The target is a PAAR motif-containing protein from Pseudomonadota: MVRRYDIFKGDKTTEDGTVTGGDPLDRIGDQEQAYEGDDVWCPKCQSVGHIVCDGPRRSMKGPDGREGALSDDLCVCKCEPSPRLIPSQYTSYVDA

The starting binder was a nanobody (VHH): EVQLVESGGGLVQPGGSLRLSCAASGFTFSVKPMYWVRQAPGKGLEWVSEIRGRGSLTKYADSVEGRFTISRDNAKNTLYLQMNSLRPEDTAVYYCAKEDGFSRGPNVELLSRGQGTLVTVSS

The predicted pose of the binder on its target:
């Protein structure tokens, strides 16, 4: 059983990257849910990456069928190894 | 003024089904995450399900996953819970609840909720 936290636009990566994608119509408060495929800026390799789902999860798809991003998902950019997403909150999650 | 009014509860035999409704008013329903929570006799509030404003991202408690379905109709400002394969342990007052910008996810004590609707699952 692994607790995975929702990832929102503005959340950081392990290489100080920033999730720049999100869905403005899919919010909790002012935080926009990010999904697989959403853009992430990575300052270490100075490239725009995208979210790739990784690890145990319960499926939670948005309106276009993309999986909702979770803590420790990958930022696939020019970095090797890929940075991981860091949640900004610990109250919205799934247990997988 | 925010109002949440639950309906659709009743007495049902184990294995049966019920559909709960929640009429919402006083806020922009279509942009707010909505929740079902329940309180069994003599117990605290338990989070049951969440649905985001677009109606597609959903989450369920382990105890109900595969049996319950949360949905919403944003044109009618209505939240639903379809409950199938009901069990005696599902007996509870069910509340529709609203995210208010301060509480999120499983912290049910900070959600705004309606008066509830009673579901009794008994042979």
């Amino acid at each position: 059983m692994v607790r995975r936290y929702d990832i929102f636009k503005g959340d950081k990566t392990t290489e100080d990257g920033t999730v720049t994608g999100g869905d403005p119509l899919d919010r909790i408060g002012d935080q926009e849910q990010a999904y697989e495929g959403d853009d992430v800026w990575c300052p270490k390799c100075q490239s725009v990456g995208h979210i790739v789902c990784d690890g145990p999860r319960r499926s939670m798809k948005g309106p276009d069928g993309r999986e909702g991003a979770l803590s420790d998902d990958l930022c696939v950019c020019k970095c090797e190894p890929s940075p991981r997403l860091i949640p900004s909150q610990y109250t919205s999650y799934v247990d997988a | 003024e925010v109002q949440l009014v639950e309906s659709g509860g009743g007495l049902v035999q184990p294995g049966g089904s019920l559909r709960l409704s929640c009429a919402a008013s006083g806020f922009t329903f279509s942009v707010k995450p909505m929740y079902w929570v329940r309180q069994a006799p003599g117990k605290g509030l338990e989070w049951v399900s969440e649905i985001r404003g677009r109606g597609s991202l959903t989450k369920y408690a382990d105890s109900v996953e595969g049996r319950f379905t949360i949905s919403r109709d944003n044109a009618k400002n209505t939240l639903y819970l379809q409950m199938n394969s009901l069990r005696p342990e599902d007996t509870a007052v069910y509340y529709c609840a609203k995210e208010d910008g301060f509480s999120r996810g499983p912290n049910v004590e900070l959600l705004s909720r309606g008066q509830g609707t009673l579901v009794t699952v008994s042979s």

The site consisted mostly of target loops, around Asp6, Asp23 to Tyr35 and Arg58 to Pro63, together with the stretch from Thr91 to Val94, which enters a strand. The binder's CDR2 made most of the starting contacts, supported by CDR1, CDR3 and the framework. Numbering is sequential along each chain and follows no antibody scheme. All structures and binding effects here were computed, and experiments might show something different.

## Variant 1: K32R

The binder's Lys32, in CDR1, had no steady contact with the target. With arginine there, the design was predicted to bind worse. No reliable pose emerged, so the contacts did not explain the cost of a replacement that preserved the charge.

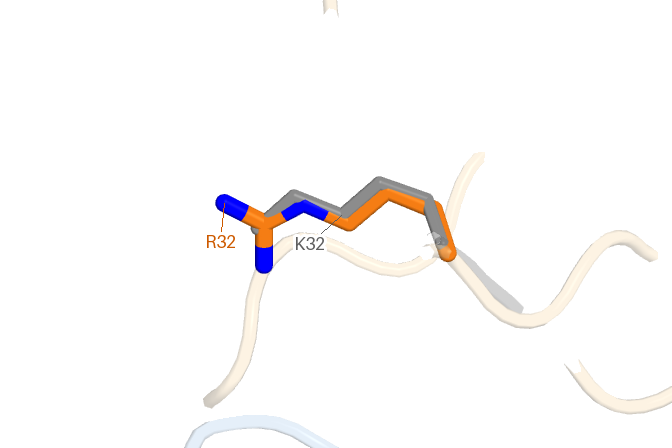
K32R, with no target residue near enough to draw; close-ups show the old side chain in gray, the new in orange and target residues in blue. Only one of the repeated predictions is pictured each time, with dashes for its possible hydrogen bonds; a bond that most other predictions lack is treated as absent in the text.

## Variant 2: E99Q

Glutamine replaced Glu99 in CDR3, which only grazed the target's Ile28 and Gly29. The predicted effect was negative, and the binder's placement became uncertain. Glutamine is nearly the same shape but neutral, which suggests that the carboxylate mattered despite so little direct contact.

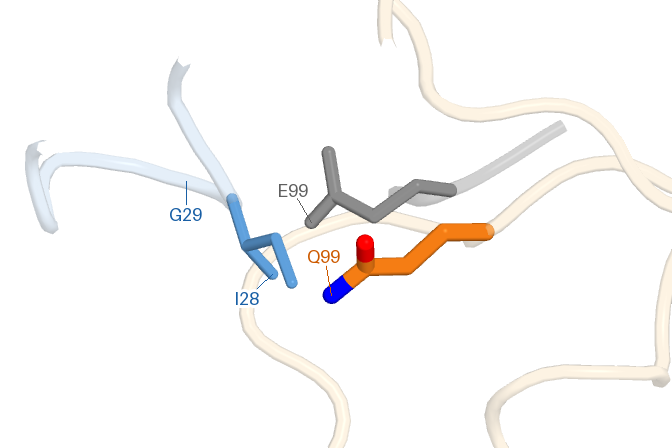
E99Q beside target Ile28 and Gly29.

## Variant 3: L57Y

Leu57 in CDR2 lay against the target's Gln33, Tyr35 and Met60, and its backbone hydrogen-bonded to that of target Lys61. Tyrosine was predicted to weaken binding and gave no dependable pose. Its rigid, hydroxyl-tipped ring may not have fitted a space suited to a branched aliphatic side chain.

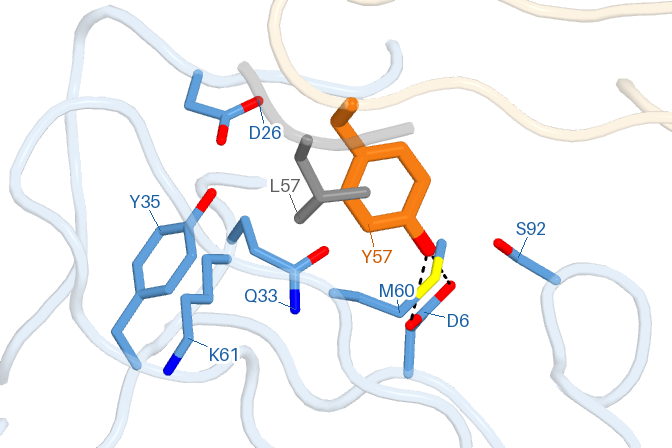
L57Y with target residues including Gln33, Tyr35, Met60 and Lys61.

## Variant 4: R54F

Phenylalanine replaced the binder's Arg54, which formed a salt bridge with target Asp23 and rested on Leu25 and Pro63. The variant was inferior by the score, and its geometry was uncertain. A ring could offer nonpolar packing, but probably could not make up for losing the charge pair.

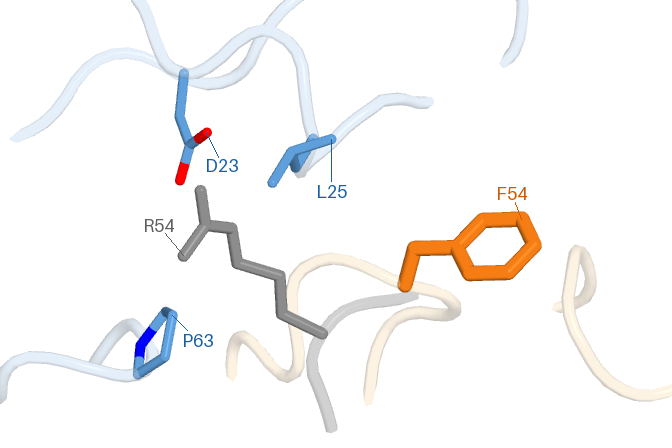
R54F near target Asp23, Leu25 and Pro63.

## Variant 5: E99F

The binder's Glu99, at the fringe of target Ile28 and Gly29, became phenylalanine. This design was predicted to bind worse and could not be placed with confidence. Both a polar and an aromatic neutral replacement had now lost ground, consistent with a role for the negative charge.

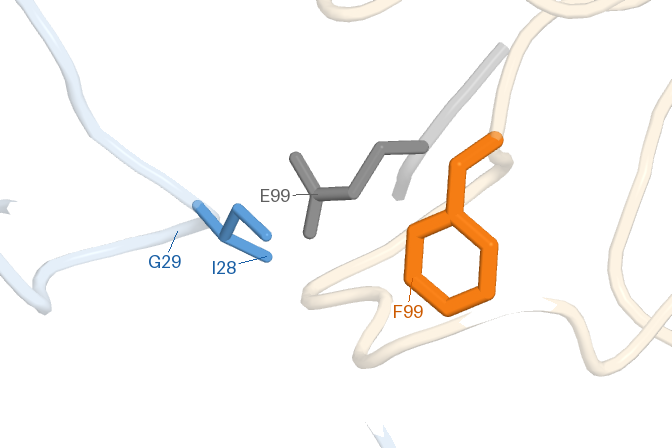
E99F beside target Ile28 and Gly29.

## Variant 6: P33F

Pro33 in CDR1 sat against the target's Ile28. Replacing it with phenylalanine had a negative predicted effect and left no trustworthy pose. Proline is compact and restrains the backbone, and either property may have helped the loop meet this hydrophobic side chain.

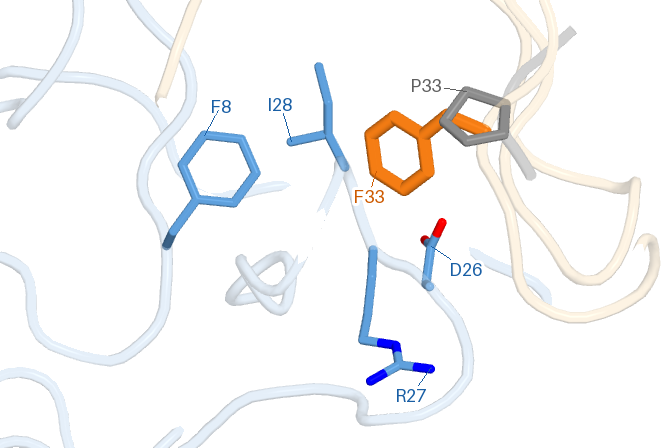
P33F with target Phe8, Asp26, Arg27 and Ile28.

## Variant 7: R52W

The binder's Arg52 formed salt bridges with target Asp6 and Asp26, packed against Asp26 and Ile28, and hydrogen-bonded to Gln33. Tryptophan was predicted to weaken binding, so the start remained the best design so far. The new pose was unreliable, but a neutral ring seems a poor match for two aspartates.

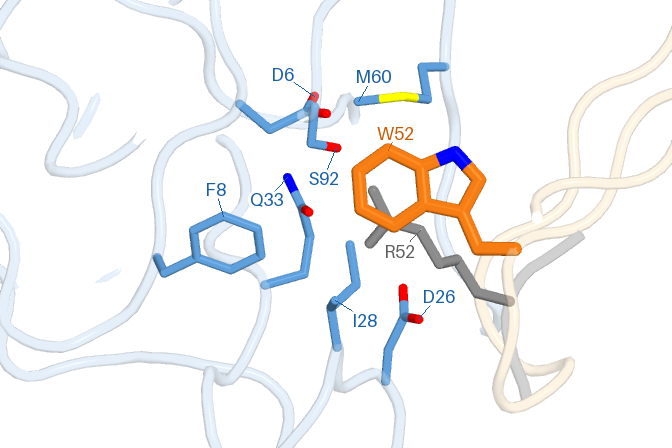
R52W among target residues including Asp6, Asp26, Ile28 and Gln33.

## Variant 8: R104G

Glycine replaced Arg104 in CDR3, which leaned on target Ile28 and hydrogen-bonded to Gln31. The variant was predicted to bind far better and became the best design so far.

Gly104 only brushed target Ile28 and Thr91, but the binder's Ser56 gained hydrogen bonds to the backbone of target Lys61 and Gly62. Removing a long side chain, or freeing the backbone, may have let CDR2 seat more closely. A residue can apparently make contacts of its own and still hinder the overall fit.

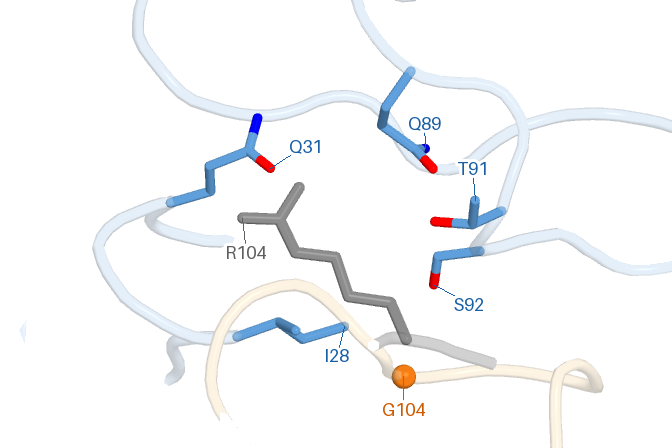
R104G with target residues including Ile28, Gln31 and Thr91.

## Variant 9: F102D

With R104G carried forward, aspartate replaced the binder's Phe102, which had marginal contact with target Thr91. The predicted effect was positive, and the replacement was kept. Asp102 lay against target Gly29. A small polar group may have suited this position better than a large hydrophobic ring with little target surface to cover.

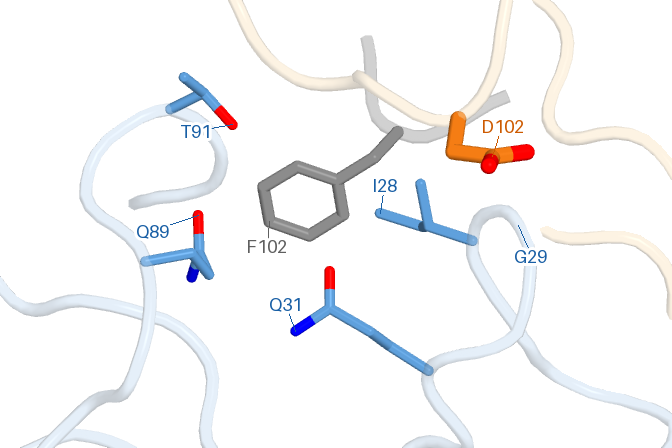
F102D with target residues including Gly29 and Thr91.

## Variant 10: S56T

In the design carrying R104G+F102D, Ser56 hydrogen-bonded to the backbone of target Lys61 and Gly62 and packed against Gly62 and Pro63. Threonine was inferior by the score. It retained only the Pro63 contact, and binder Leu57 lost its backbone bond to target Lys61. The added methyl group probably crowded this close approach of the two chains.

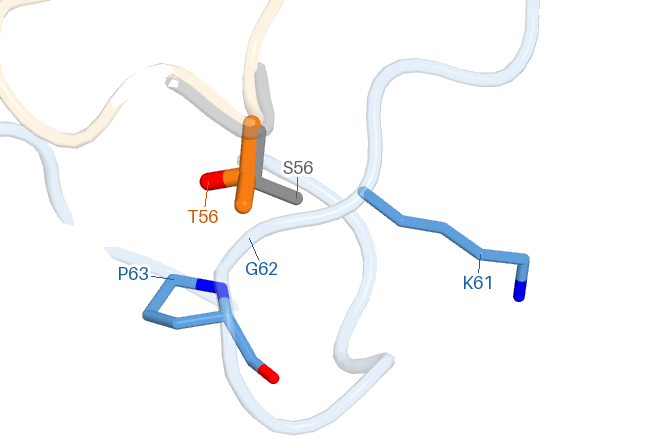
S56T against target Lys61, Gly62 and Pro63.

## Variant 11: R54K

Lysine replaced the binder's Arg54, which now lay along target Asp23, Leu25, Asp26 and Pro63, still with a salt bridge to Asp23. Binding was predicted to weaken greatly. Lys54 touched only Leu25, and binder Ser56 and Leu57 lost their hydrogen bonds to the target backbone. Taken with R54F, this suggests that neither charge nor bulk alone could substitute for arginine's reach and flat guanidinium group.

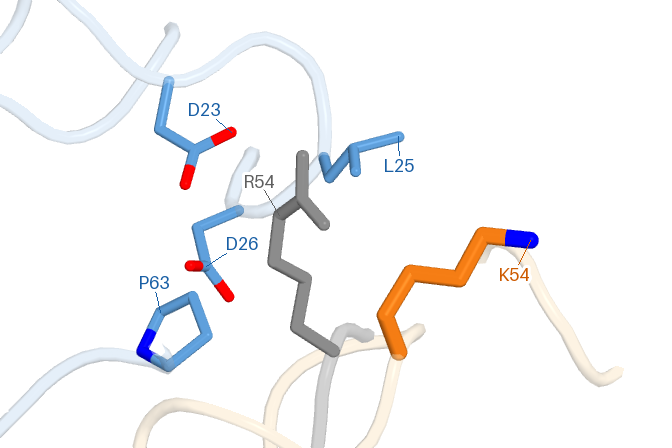
R54K with target Asp23, Leu25, Asp26 and Pro63.

## Variant 12: G53F

Gly53 in CDR2, in faint contact with target Leu25, became phenylalanine. The variant was far inferior by the score and had no well-defined pose. There may have been no room for a ring, or the loop may have needed glycine's flexibility to position the arginines on either side.

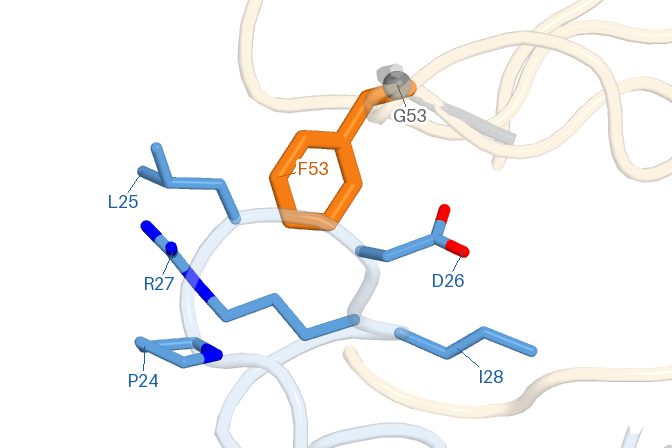
G53F laid onto the earlier design's pose, with target Pro24 through Ile28.

## Variant 13: L57W

Tryptophan replaced the binder's Leu57, which still packed against target Gln33, Tyr35 and Met60 and bonded to the Lys61 backbone. The predicted effect was strongly negative, with no reliable placement. As with tyrosine, the likely problem was an aromatic side chain too large for the space.

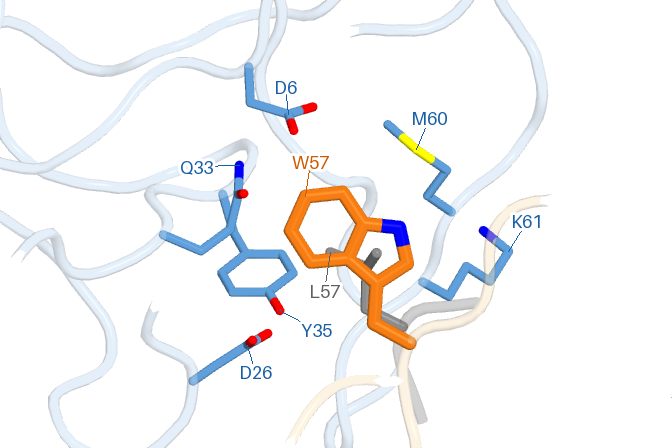
L57W with target residues including Gln33, Tyr35, Met60 and Lys61.

## Variant 14: R52N

The binder's Arg52 now formed a salt bridge with target Asp6, rested on Asp26 and Ile28, and hydrogen-bonded to Gln33. The asparagine variant was predicted to bind far worse, and its contacts could not be assigned. Since neither a small amide nor tryptophan served, this acidic spot probably called for a long, positive side chain.

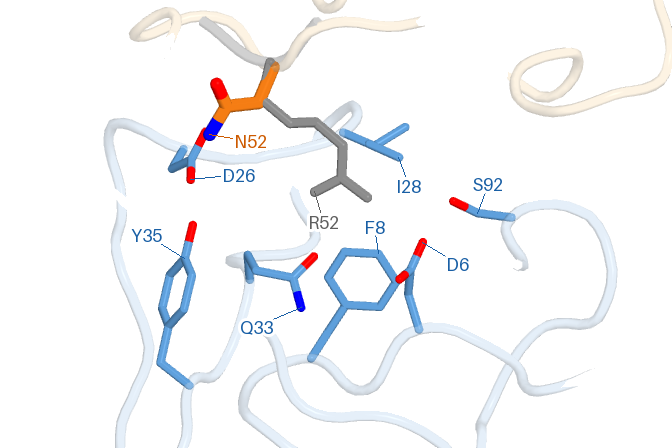
R52N laid onto the earlier design's pose, with target residues including Asp6, Asp26, Ile28 and Gln33.

## Variant 15: L110N

Asparagine replaced Leu110 in CDR3, which had no consistent target contact. The variant was superior by the score and became the best design so far. Asn110 just reached target Thr91, while binder Glu99 gained a hydrogen bond to the backbone of target Gly29. The benefit may therefore have been indirect, through a change in how CDR3 lay.

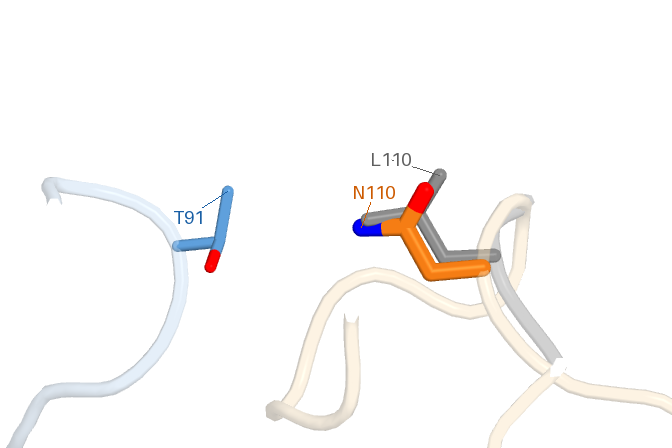
L110N near target Thr91.

## Variant 16: G105L

In the design carrying R104G+F102D+L110N, Gly105 skimmed target Thr91 and Ser92. Leucine there was predicted to weaken binding sharply. It made only glancing contact with target Thr91 and Tyr93, and binder Glu99 lost its bond to target Gly29. The side chain seemingly disturbed CDR3 without adding useful packing.

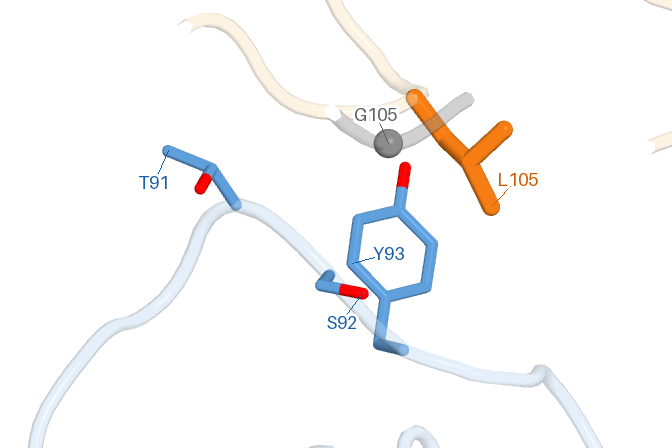
L105 in the G105L variant, beside target Thr91, Ser92 and Tyr93.

## Variant 17: G105E

Glutamate replaced the same binder glycine, lightly in contact with target Thr91 and Ser92. The design was predicted to bind far worse and yielded no dependable pose. Large losses with both a nonpolar and a charged side chain point to a need for glycine's small size or backbone freedom.

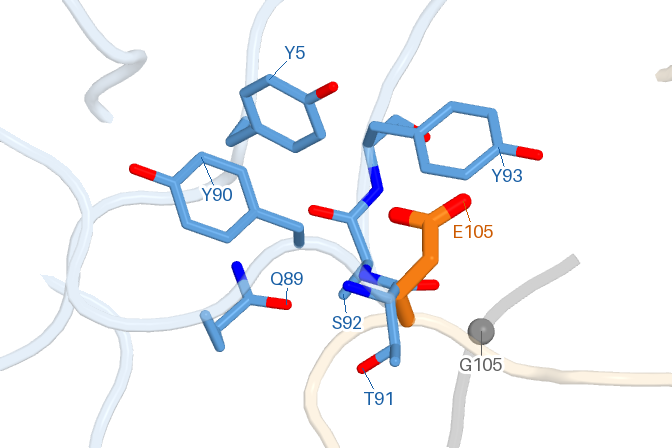
G105E laid onto the earlier design's pose, with target Tyr5 and Gln89 through Tyr93.

## The best design and what the target favored

The best design overall was R104G+F102D+L110N: EVQLVESGGGLVQPGGSLRLSCAASGFTFSVKPMYWVRQAPGKGLEWVSEIRGRGSLTKYADSVEGRFTISRDNAKNTLYLQMNSLRPEDTAVYYCAKEDGDSGGPNVENLSRGQGTLVTVSS

It was predicted to bind far better than the start, with a confidently modelled interface. All three replacements lay in CDR3.

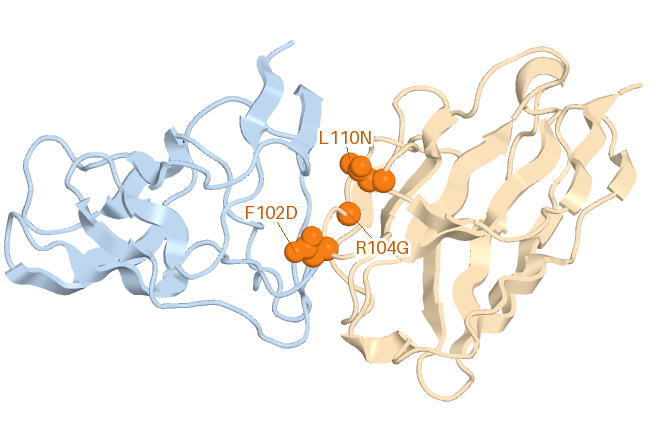
The final complex, with the target in pale blue, the binder in pale orange and the side chains changed by R104G+F102D+L110N as orange spheres.

The predictions favored an interface carried by the binder's CDR2. Arg52 and Arg54 supplied long, positive side chains for target Asp6 and Asp23, with Gly53 between them. A small Ser56 and an aliphatic Leu57 held the loop against the target backbone around Lys61. In CDR1, compact Pro33 covered target Ile28. Other modelled contacts went untested: binder Lys59 with target Asp6, framework Asp62 and Glu65 with target Arg58, and binder Pro106 and Asn107 with target Tyr93.

In CDR3, the predictions favored glycine at 104 and 105, small polar residues at 102 and 110, and glutamate at 99. They disfavored every aromatic replacement tried, at binder positions 33, 52, 53, 54, 57 and 99, and even the conservative replacements K32R, R54K and S56T.